# A minibinder against a ubiquitin-like domain-containing protein

The target was a ubiquitin-like domain-containing protein from Nepetoideae, possibly just one domain of it.

Target sequence: MASESPADATDDRIRVMMESPTADYYIVLKETSKVEVLMESVRKRWGPEYFTLHHGSQLMESHKKLTAYNVRDGSVIKVSYFAEFP

Starting binder sequence: GSRRYSPEEIAEILARNGLRTAARILLEIAKRAPVPKSREGKHRFTREDLERLKKAKIGVILDPDGIFYIFSPRRGKWFEVDVSKGEIRLLN

Co-folded model of the target and the binder:
């Protein structure tokens, strides 16, 4: 019955603050999540416009995990928004 | 000198460099109350601001610290604008 251990719920959830041009907000997710999860949250707020994510000085790539950028609980991710030329 | 530029003075500099629409939008943003947070004093972009810039074909980057980067086609370079410090400079 209770054969599943806490290890199956390897919940490494962290809370990340998104500092964006329109608002600051939090996202709770696993630290093993891909950066794409953060990008989707931005797209839901801004639409499909071009933007970049940074943790400190590191430009984040969508297919990499948050751990690749040393993102921890309480980390701040800076969002920079671009208005494209035609 | 040692002085800071007001938002109006920054807008005039931008306008003299062919960025009249950006100057107008910047003034509107600067006149709105900043959103107080743990990082007090930040100015915020709205979706309407973005749409106006997109329609005007203005290259803009707004970072979360309230610094504006505005491309000047006339100069072929970017202006960096920090309204809270009253600073504007041309980047290489």
């Amino acid at each position: 019955m209770a054969s599943e251990s806490p290890a199956d719920a390897t919940d490494d959830r962290i809370r990340v603050m998104m500092e964006s041009p329109t608002a600051d907000y939090y996202i709770v997710l696993k630290e093993t999540s891909k950066v794409e999860v953060l990008m989707e949250s931005v797209r839901k707020r801004w639409g499909p416009e071009y933007f970049t994510l940074h943790h400190g000085s590191q430009l984040m790539e969508s297919h990499k995990k948050l751990t690749a950028y040393n993102v921890r609980d309480g980390s701040v991710i800076k969002v920079s928004y671009f208005a494209e030329f035609p | 000198g040692s002085r800071r530029y007001s938002p109006e003075e920054i807008a005039e500099i931008l306008a003299r460099n062919g960025l009249r629409t950006a100057a107008r939008i910047l003034l509107e943003i600067a006149k709105r109350a900043p959103v107080p947070k743990s990082r007090e004093g930040k100015h915020r972009f709205t979706r309407e601001d973005l749409e106006r810039l997109k329609k005007a074909k203005i290259g803009v980057i707004l970072d979360p610290d309230g610094i504006f980067y505005i491309f000047s086609p006339r100069r072929g370079k970017w202006f960096e604008v920090d309204v809270s410090k009253g600073e504007i400079r041309l980047l290489n």

All structures here were computed rather than measured, so read every effect on binding as a prediction.

## The third helix and the first strand

With Leu50 to Glu, the binder was predicted to grip the target worse. Leu50, in the binder's third helix, had rested against target Trp46 and Tyr81, and a carboxylate probably paid to shed water beside those rings. The variant had no reliable placement, and the starting design remained the incumbent, the best so far and the basis for the next swap.

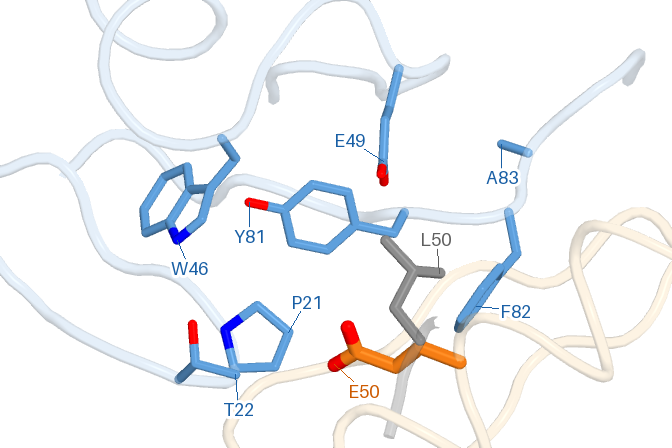
Leu50 to Glu near target Trp46 and Tyr81, with the old side chain gray, the new one orange and target residues blue. The close-ups each come from a single predicted structure, whose polar contacts are dashed; some don't hold up in repeat predictions, and the text doesn't count them.

As for Arg44 to Ser with Pro64 to Thr, the modelled binding was looser, and the incumbent stayed. Binder Arg44 had hydrogen-bonded to the backbone of target Ser20, touched Thr22 and paired with Asp24, while binder Pro64 lay against target Glu19, Ser20 and Lys78. Serine lacks arginine's reach and charge, but the variant's position was uncertain and either swap could have been responsible.

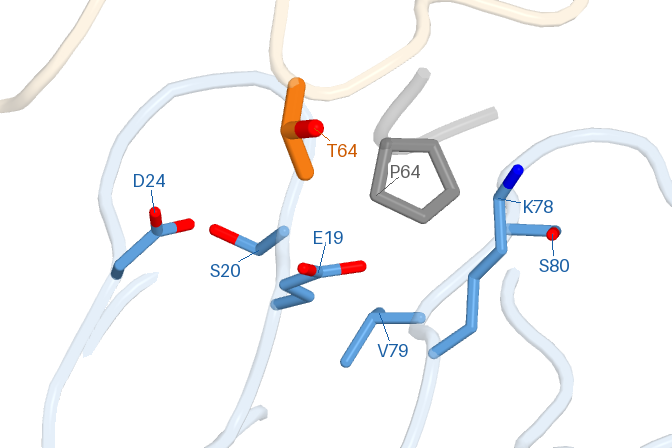
Pro64 to Thr beside target Glu19, Ser20 and Lys78.

When Arg39 to Lys came with Lys54 to Glu, predicted binding went down. Binder Arg39 had formed salt bridges with target Glu19 and Asp24, and binder Lys54 with target Glu49. Setting an acid opposite Glu49 looked the harsher change, although no dependable complex emerged to support that reading. Neither swap was kept.

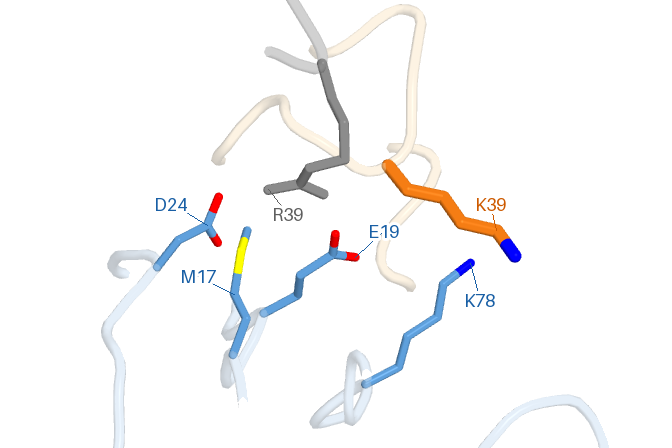
Arg39 to Lys, overlaid on the earlier pose, near target Glu19 and Asp24.

Asp63 to Glu with Leu91 to Val made the binder a better predicted partner, and this variant became the incumbent. In the first strand, Asp63 had only grazed target Val79 and Ser80, whereas Glu63, a methylene longer, hydrogen-bonded to Ser80. Binder Asp65 meanwhile lost its salt bridge to target Lys78. Position 91 had no lasting target contact before or after, so Glu63 was the likelier contributor, though it was not tested alone.

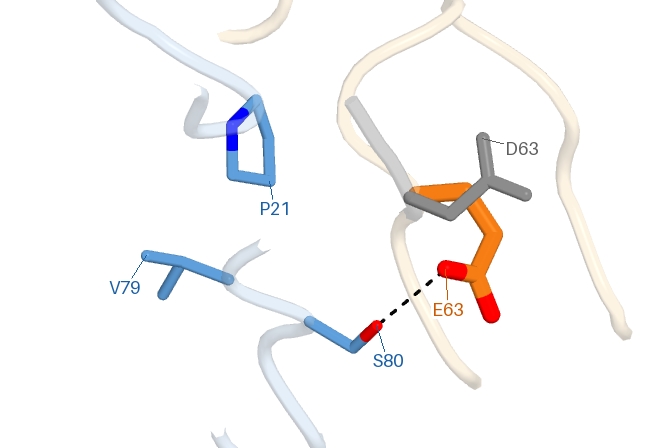
Asp63 to Glu beside target Val79 and Ser80.

## The Trp46 face and the loop at Pro64

The effect of Leu50 to Trp was to weaken the computed interaction greatly, and the swap was dropped. In the incumbent, Leu50 leaned on target Trp46. Tryptophan kept the site hydrophobic, but its double ring may have been too bulky, and the variant found no convincing seat.

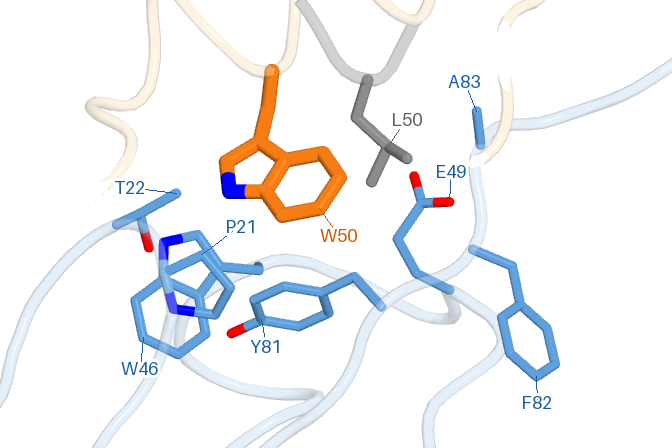
Leu50 to Trp among target Trp46, Tyr81 and Phe82.

With Ile61 to Leu and Pro64 to Ala, the predicted grip was far worse. Binder Ile61 had lain against target Phe82, and binder Pro64 against target Glu19, Ser20 and Lys78. Losing both a strand-favoring branched residue and a rigid ring may have loosened this stretch. The variant could not be placed with confidence and was set aside.

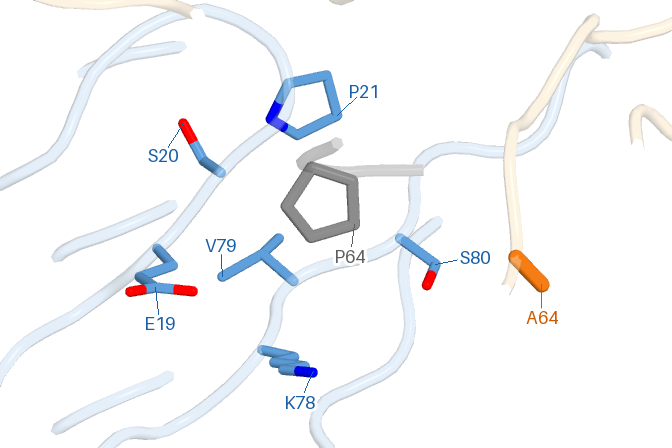
Pro64 to Ala, overlaid on the earlier pose, near target Glu19, Ser20 and Lys78.

For Leu50 to Lys, the models indicated much looser binding and no settled complex, so leucine stayed. The swap put a charge where leucine had covered target Trp46. Taken with the earlier glutamate, it suggested that this site disliked charge of either sign.

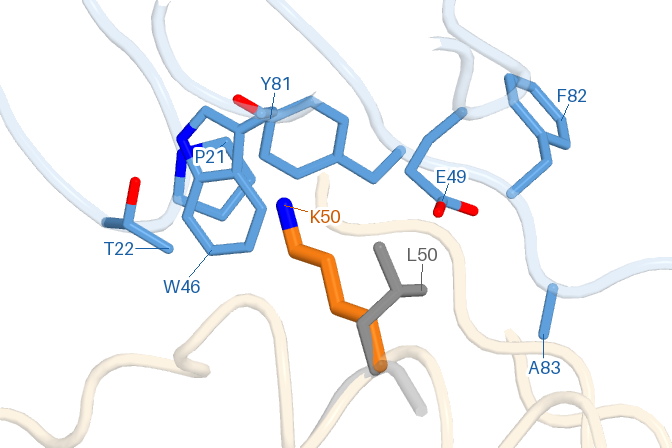
Leu50 to Lys, overlaid on the earlier pose, near target Trp46, Glu49 and Tyr81.

After Lys54 to Gln with Glu63 to Asp, expected binding fell. Binder Gln54 still touched target Ala83 but lost the lysine's contact and salt bridge with Glu49. Binder Asp63 gave up the hydrogen bond to target Ser80, and the return of the bridge from binder Asp65 to target Lys78 apparently did not compensate. Either loss could have mattered, and Lys54 and Glu63 were retained.

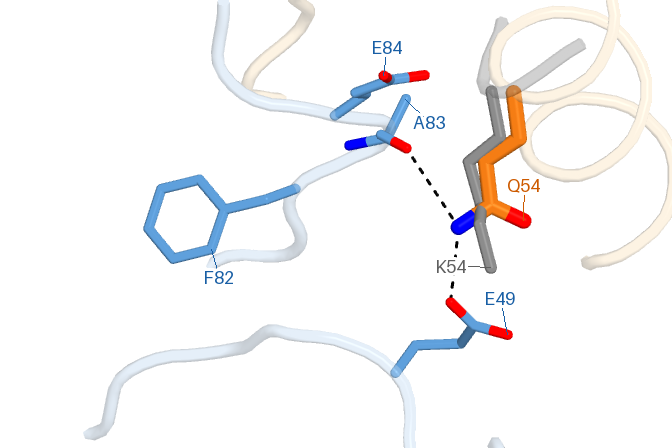
Lys54 to Gln beside target Glu49 and Ala83.

Arg47 to Tyr made the predicted binding far worse and was rejected. Binder Arg47 had rested on target Trp46 and hydrogen-bonded to the backbone of target Arg45. A stiff phenol probably could not do both jobs, though the variant's own contacts were too uncertain to read.

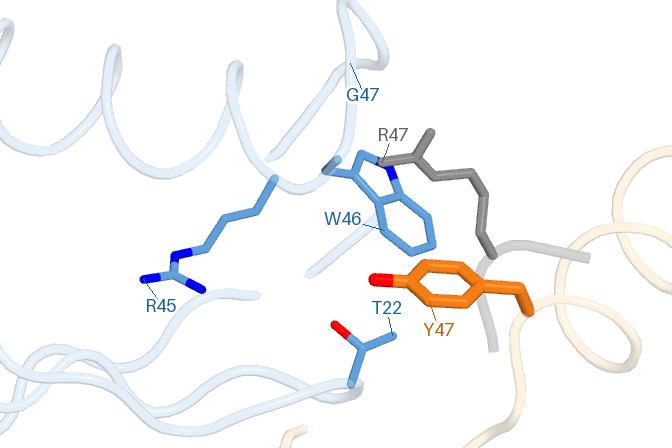
Arg47 to Tyr beside target Arg45 and Trp46.

Pro64 to Ala on its own weakened the modelled interaction, and the incumbent held. No trustworthy arrangement emerged, but alanine presumably covered less of target Glu19, Ser20 and Lys78 than the proline ring had. The drop was smaller than with Ile61 to Leu alongside, which implied that the leucine had added a cost.

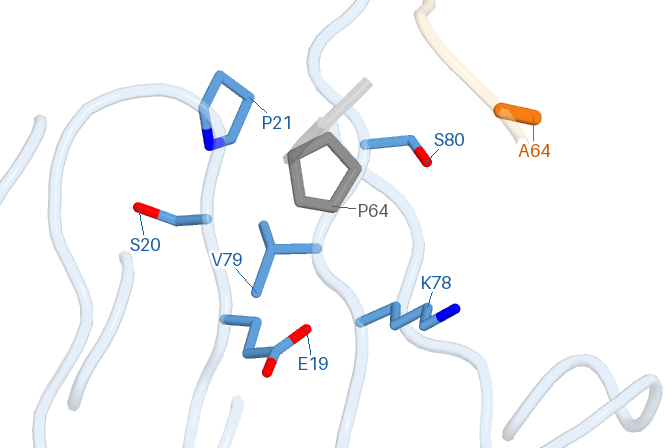
Pro64 to Ala, superposed on the earlier pose, with target Glu19, Ser20, Lys78 and Val79.

## Around target Ala83

With Phe71 to Gln, the binder was expected to grip far worse, and the swap was discarded. Phe71, in the binder's second strand, had no persistent target contact in the incumbent, and the variant had no clear placement, so contacts did not explain the result. The ring may have supported the binder's own fold.

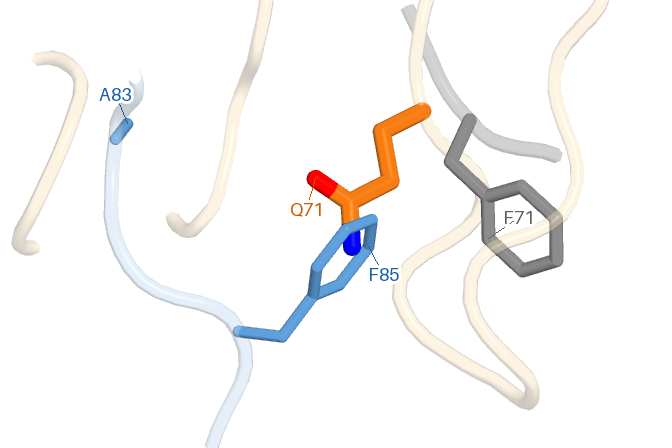
Phe71 to Gln, overlaid on the earlier pose, near target Ala83 and Phe85.

In the case of Leu53 to Phe with Ile58 to Met, predicted binding was looser, and neither swap survived. Binder Leu53 had only brushed target Ala83, and binder Ile58 had skimmed Ala83 and Glu84. Such faint contacts explained little. The new shapes may have disturbed the binder's internal packing, but the complex was too poorly defined to tell.

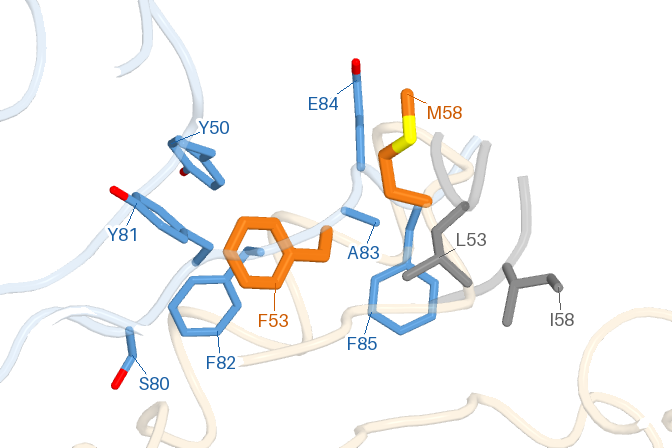
Leu53 to Phe and Ile58 to Met, overlaid on the earlier pose, near target Ala83 and Glu84.

Val60 to Pro sent computed binding sharply down, with no credible docking, and valine stayed. The backbone of binder Val60 had hydrogen-bonded to that of target Ala83, next to a similar pairing of binder Leu62 with target Tyr81. Proline has no amide hydrogen and restricts the backbone, so it probably disrupted this strand pairing.

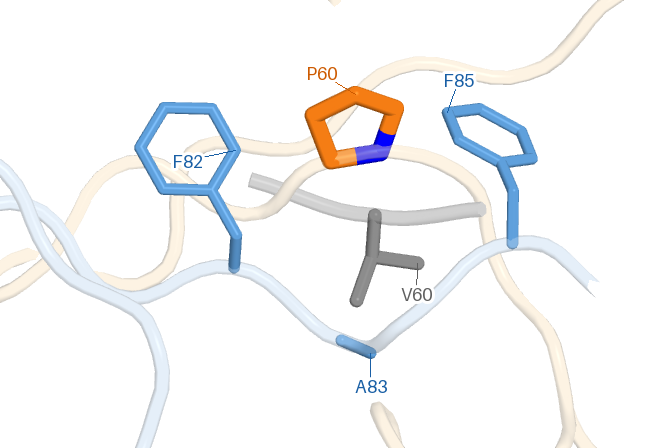
Val60 to Pro, overlaid on the earlier pose, beside target Phe82, Ala83 and Phe85.

Thr46 to Ala with Leu50 to Phe made the modelled binding better, and both entered the incumbent. Binder position 46 hardly met target Thr22 in either form. Where Leu50 had contacted target Trp46, Phe50 also reached Pro48, Tyr81, Phe82 and Ala83. Binder Arg47 lost its hydrogen bond to target Arg45, and binder Lys54 its packing against target Glu49. A single flat ring plausibly filled a space that tryptophan overfilled, although Ala46 may have shared the credit.

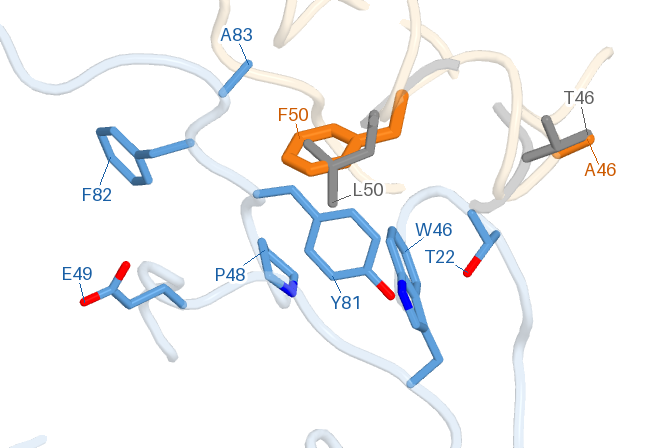
Leu50 to Phe and Thr46 to Ala with target Thr22, Trp46, Pro48, Tyr81 and Phe82.

What Ile29 to Leu with Ile61 to Leu did was weaken the predicted interaction severely, leaving the pose in doubt and the incumbent in place. Ile29, in the binder's second helix, had no stable target contact, while binder Ile61 sat on target Phe82. Leucine at 61 had again accompanied a large loss, hinting that shape mattered there, though the swap at 29 could also have unsettled the fold.

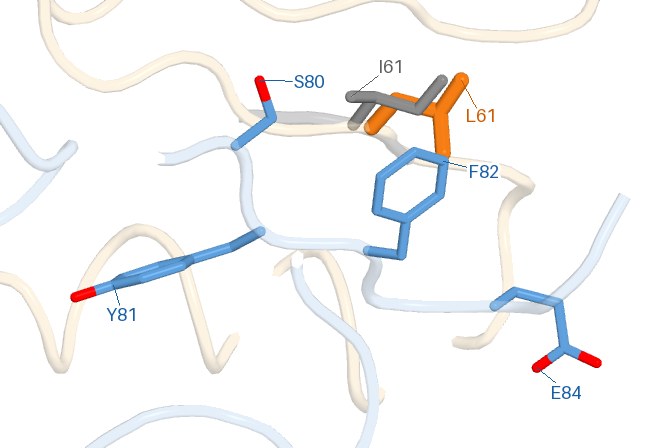
Ile61 to Leu, overlaid on the earlier pose, beside target Phe82.

With Phe45 to Tyr and Val60 to Tyr, the computed grip was far worse, and both were dropped. Binder Phe45 had held target Pro21 through packing and a backbone hydrogen bond, and binder Val60 had held target Ala83 the same way. Tyrosine can make those backbone bonds, so extra bulk or a buried hydroxyl was the likelier trouble. No reliable geometry showed which site was at fault.

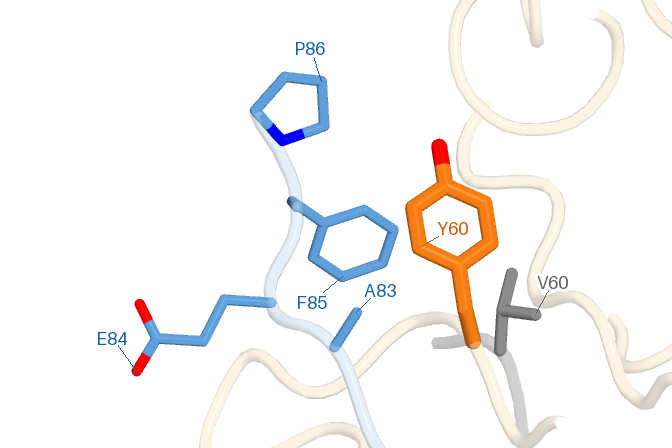
Val60 to Tyr near target Ala83, Phe85 and Pro86.

## The start of the third helix and the paired strands

As for Gly41 to Glu, the binder was predicted to bind much more tightly, and this variant became the incumbent. Neither residue at 41 made sustained contact with the target, but the surrounding contacts shifted. Binder His43 gained a hydrogen bond to the backbone of target Ser20 and settled against Pro21, and binder Arg39 regained a salt bridge to target Asp24.

In exchange, binder Arg44 lost its bridge to target Asp24, binder Phe45 its backbone bond to target Pro21, and binder Phe50 its contact with target Trp46. Glutamate favors a helix much more than glycine does, so the benefit was probably indirect, through a steadier or slightly repositioned helix.

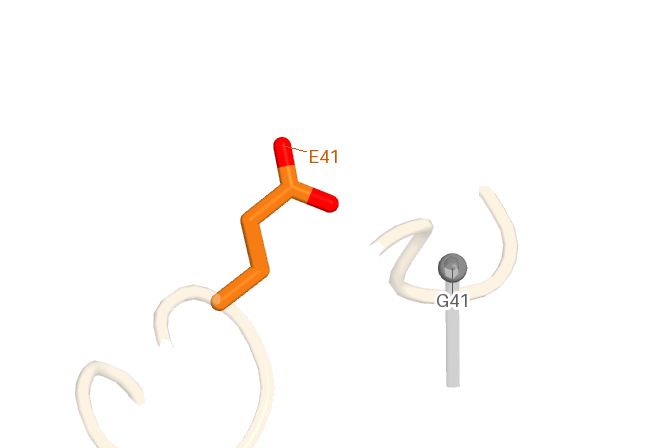
Gly41 to Glu, with the old binder overlaid on the new pose and no target residue near enough to draw.

After Arg47 to Ala with Ile61 to Val, predicted binding fell steeply, and the incumbent stood. The shorter side chains still met target Trp46 and Phe82, respectively, and binder Phe50 picked up target Ala83. However, binder His43 lost its bond to target Ser20 and its packing on Pro21, and binder Lys57 left target Phe85. Trimming one or both side chains seemed to have changed how the binder sat.

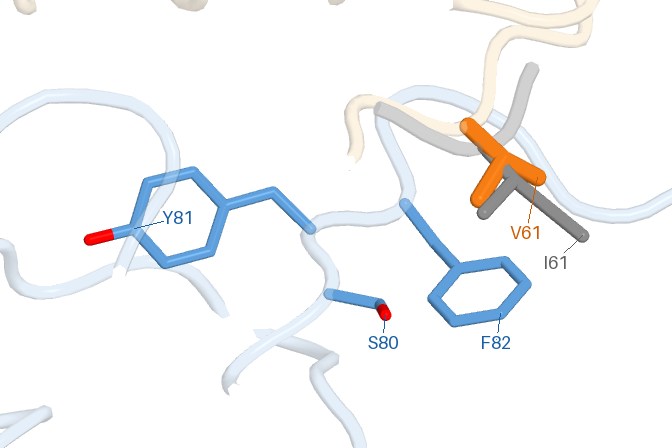
Ile61 to Val beside target Ser80, Tyr81 and Phe82.

Val60 to Met made the expected binding worse and was not kept. Met60 preserved the backbone bond to target Ala83 and added packing there, while binder Phe50 also reached Ala83 and binder Trp78 met target Phe85. Yet binder His43 lost its bond to target Ser20, binder Ala46 came off target Pro21, and binder Lys57 off target Phe85. The added contacts apparently did not repay what was disturbed elsewhere.

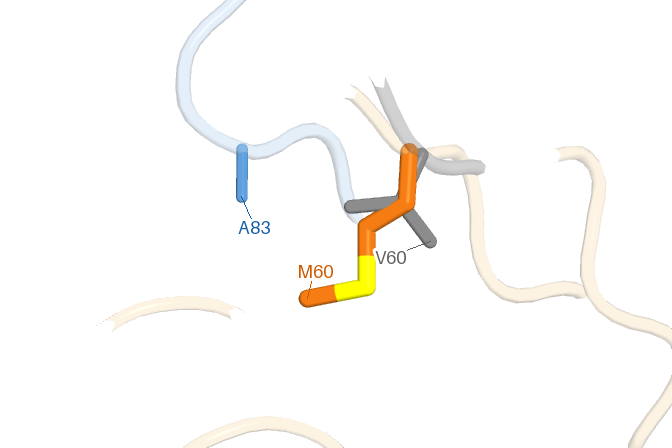
Val60 to Met beside target Ala83.

## The whole interface

The best design carried Gly41 to Glu, Thr46 to Ala, Leu50 to Phe, Asp63 to Glu and Leu91 to Val. It was predicted to bind far better than the starting design, with a confidently modelled interface.

Final binder sequence: GSRRYSPEEIAEILARNGLRTAARILLEIAKRAPVPKSREEKHRFAREDFERLKKAKIGVILEPDGIFYIFSPRRGKWFEVDVSKGEIRLVN

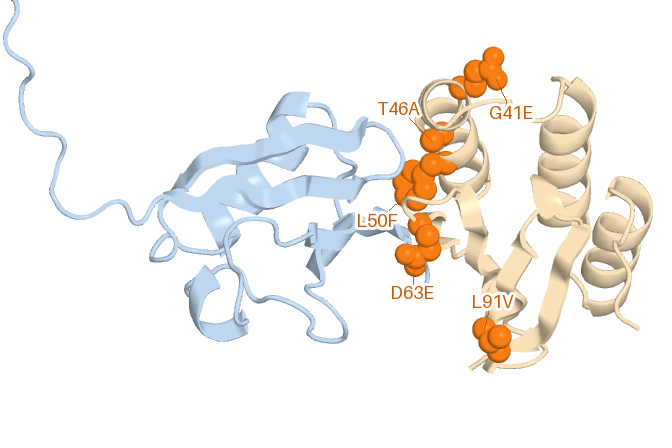
The final complex, with the target pale blue, the binder pale orange and side chains that differ from the start as orange spheres.

The predictions favored a binder that paired a strand with the target and laid a helix alongside. In the strand, binder Val60 and Leu62 made backbone hydrogen bonds to target Ala83 and Tyr81, and the branched Ile61 covered target Phe82. Position 63 suited an acid long enough to reach target Ser80 and Lys78, and position 64 a proline against target Glu19, Ser20, Lys78 and Val79.

In the helix, the models favored phenylalanine at 50, tested only together with Ala46, against target Pro48, Tyr81 and Phe82. The long side chains of binder Arg47 and Glu51 lay on target Trp46, while binder Lys54 and the loop residue Lys57 met target Ala83 and Phe85. Glutamate was strongly preferred to glycine at 41, with binder His43 then lying along target Ser20 to Asp24 and binder Arg39 supplying a positive charge to Asp24.

The predictions argued against charge or tryptophan at binder position 50, proline or methionine at 60, tyrosine at 47, alanine at 64 and glutamine at 71. On the evidence of paired swaps, they also discouraged replacing Ile61 or Lys54. New contacts alone were no guarantee of better predicted binding, and residues with no steady target contact could matter greatly.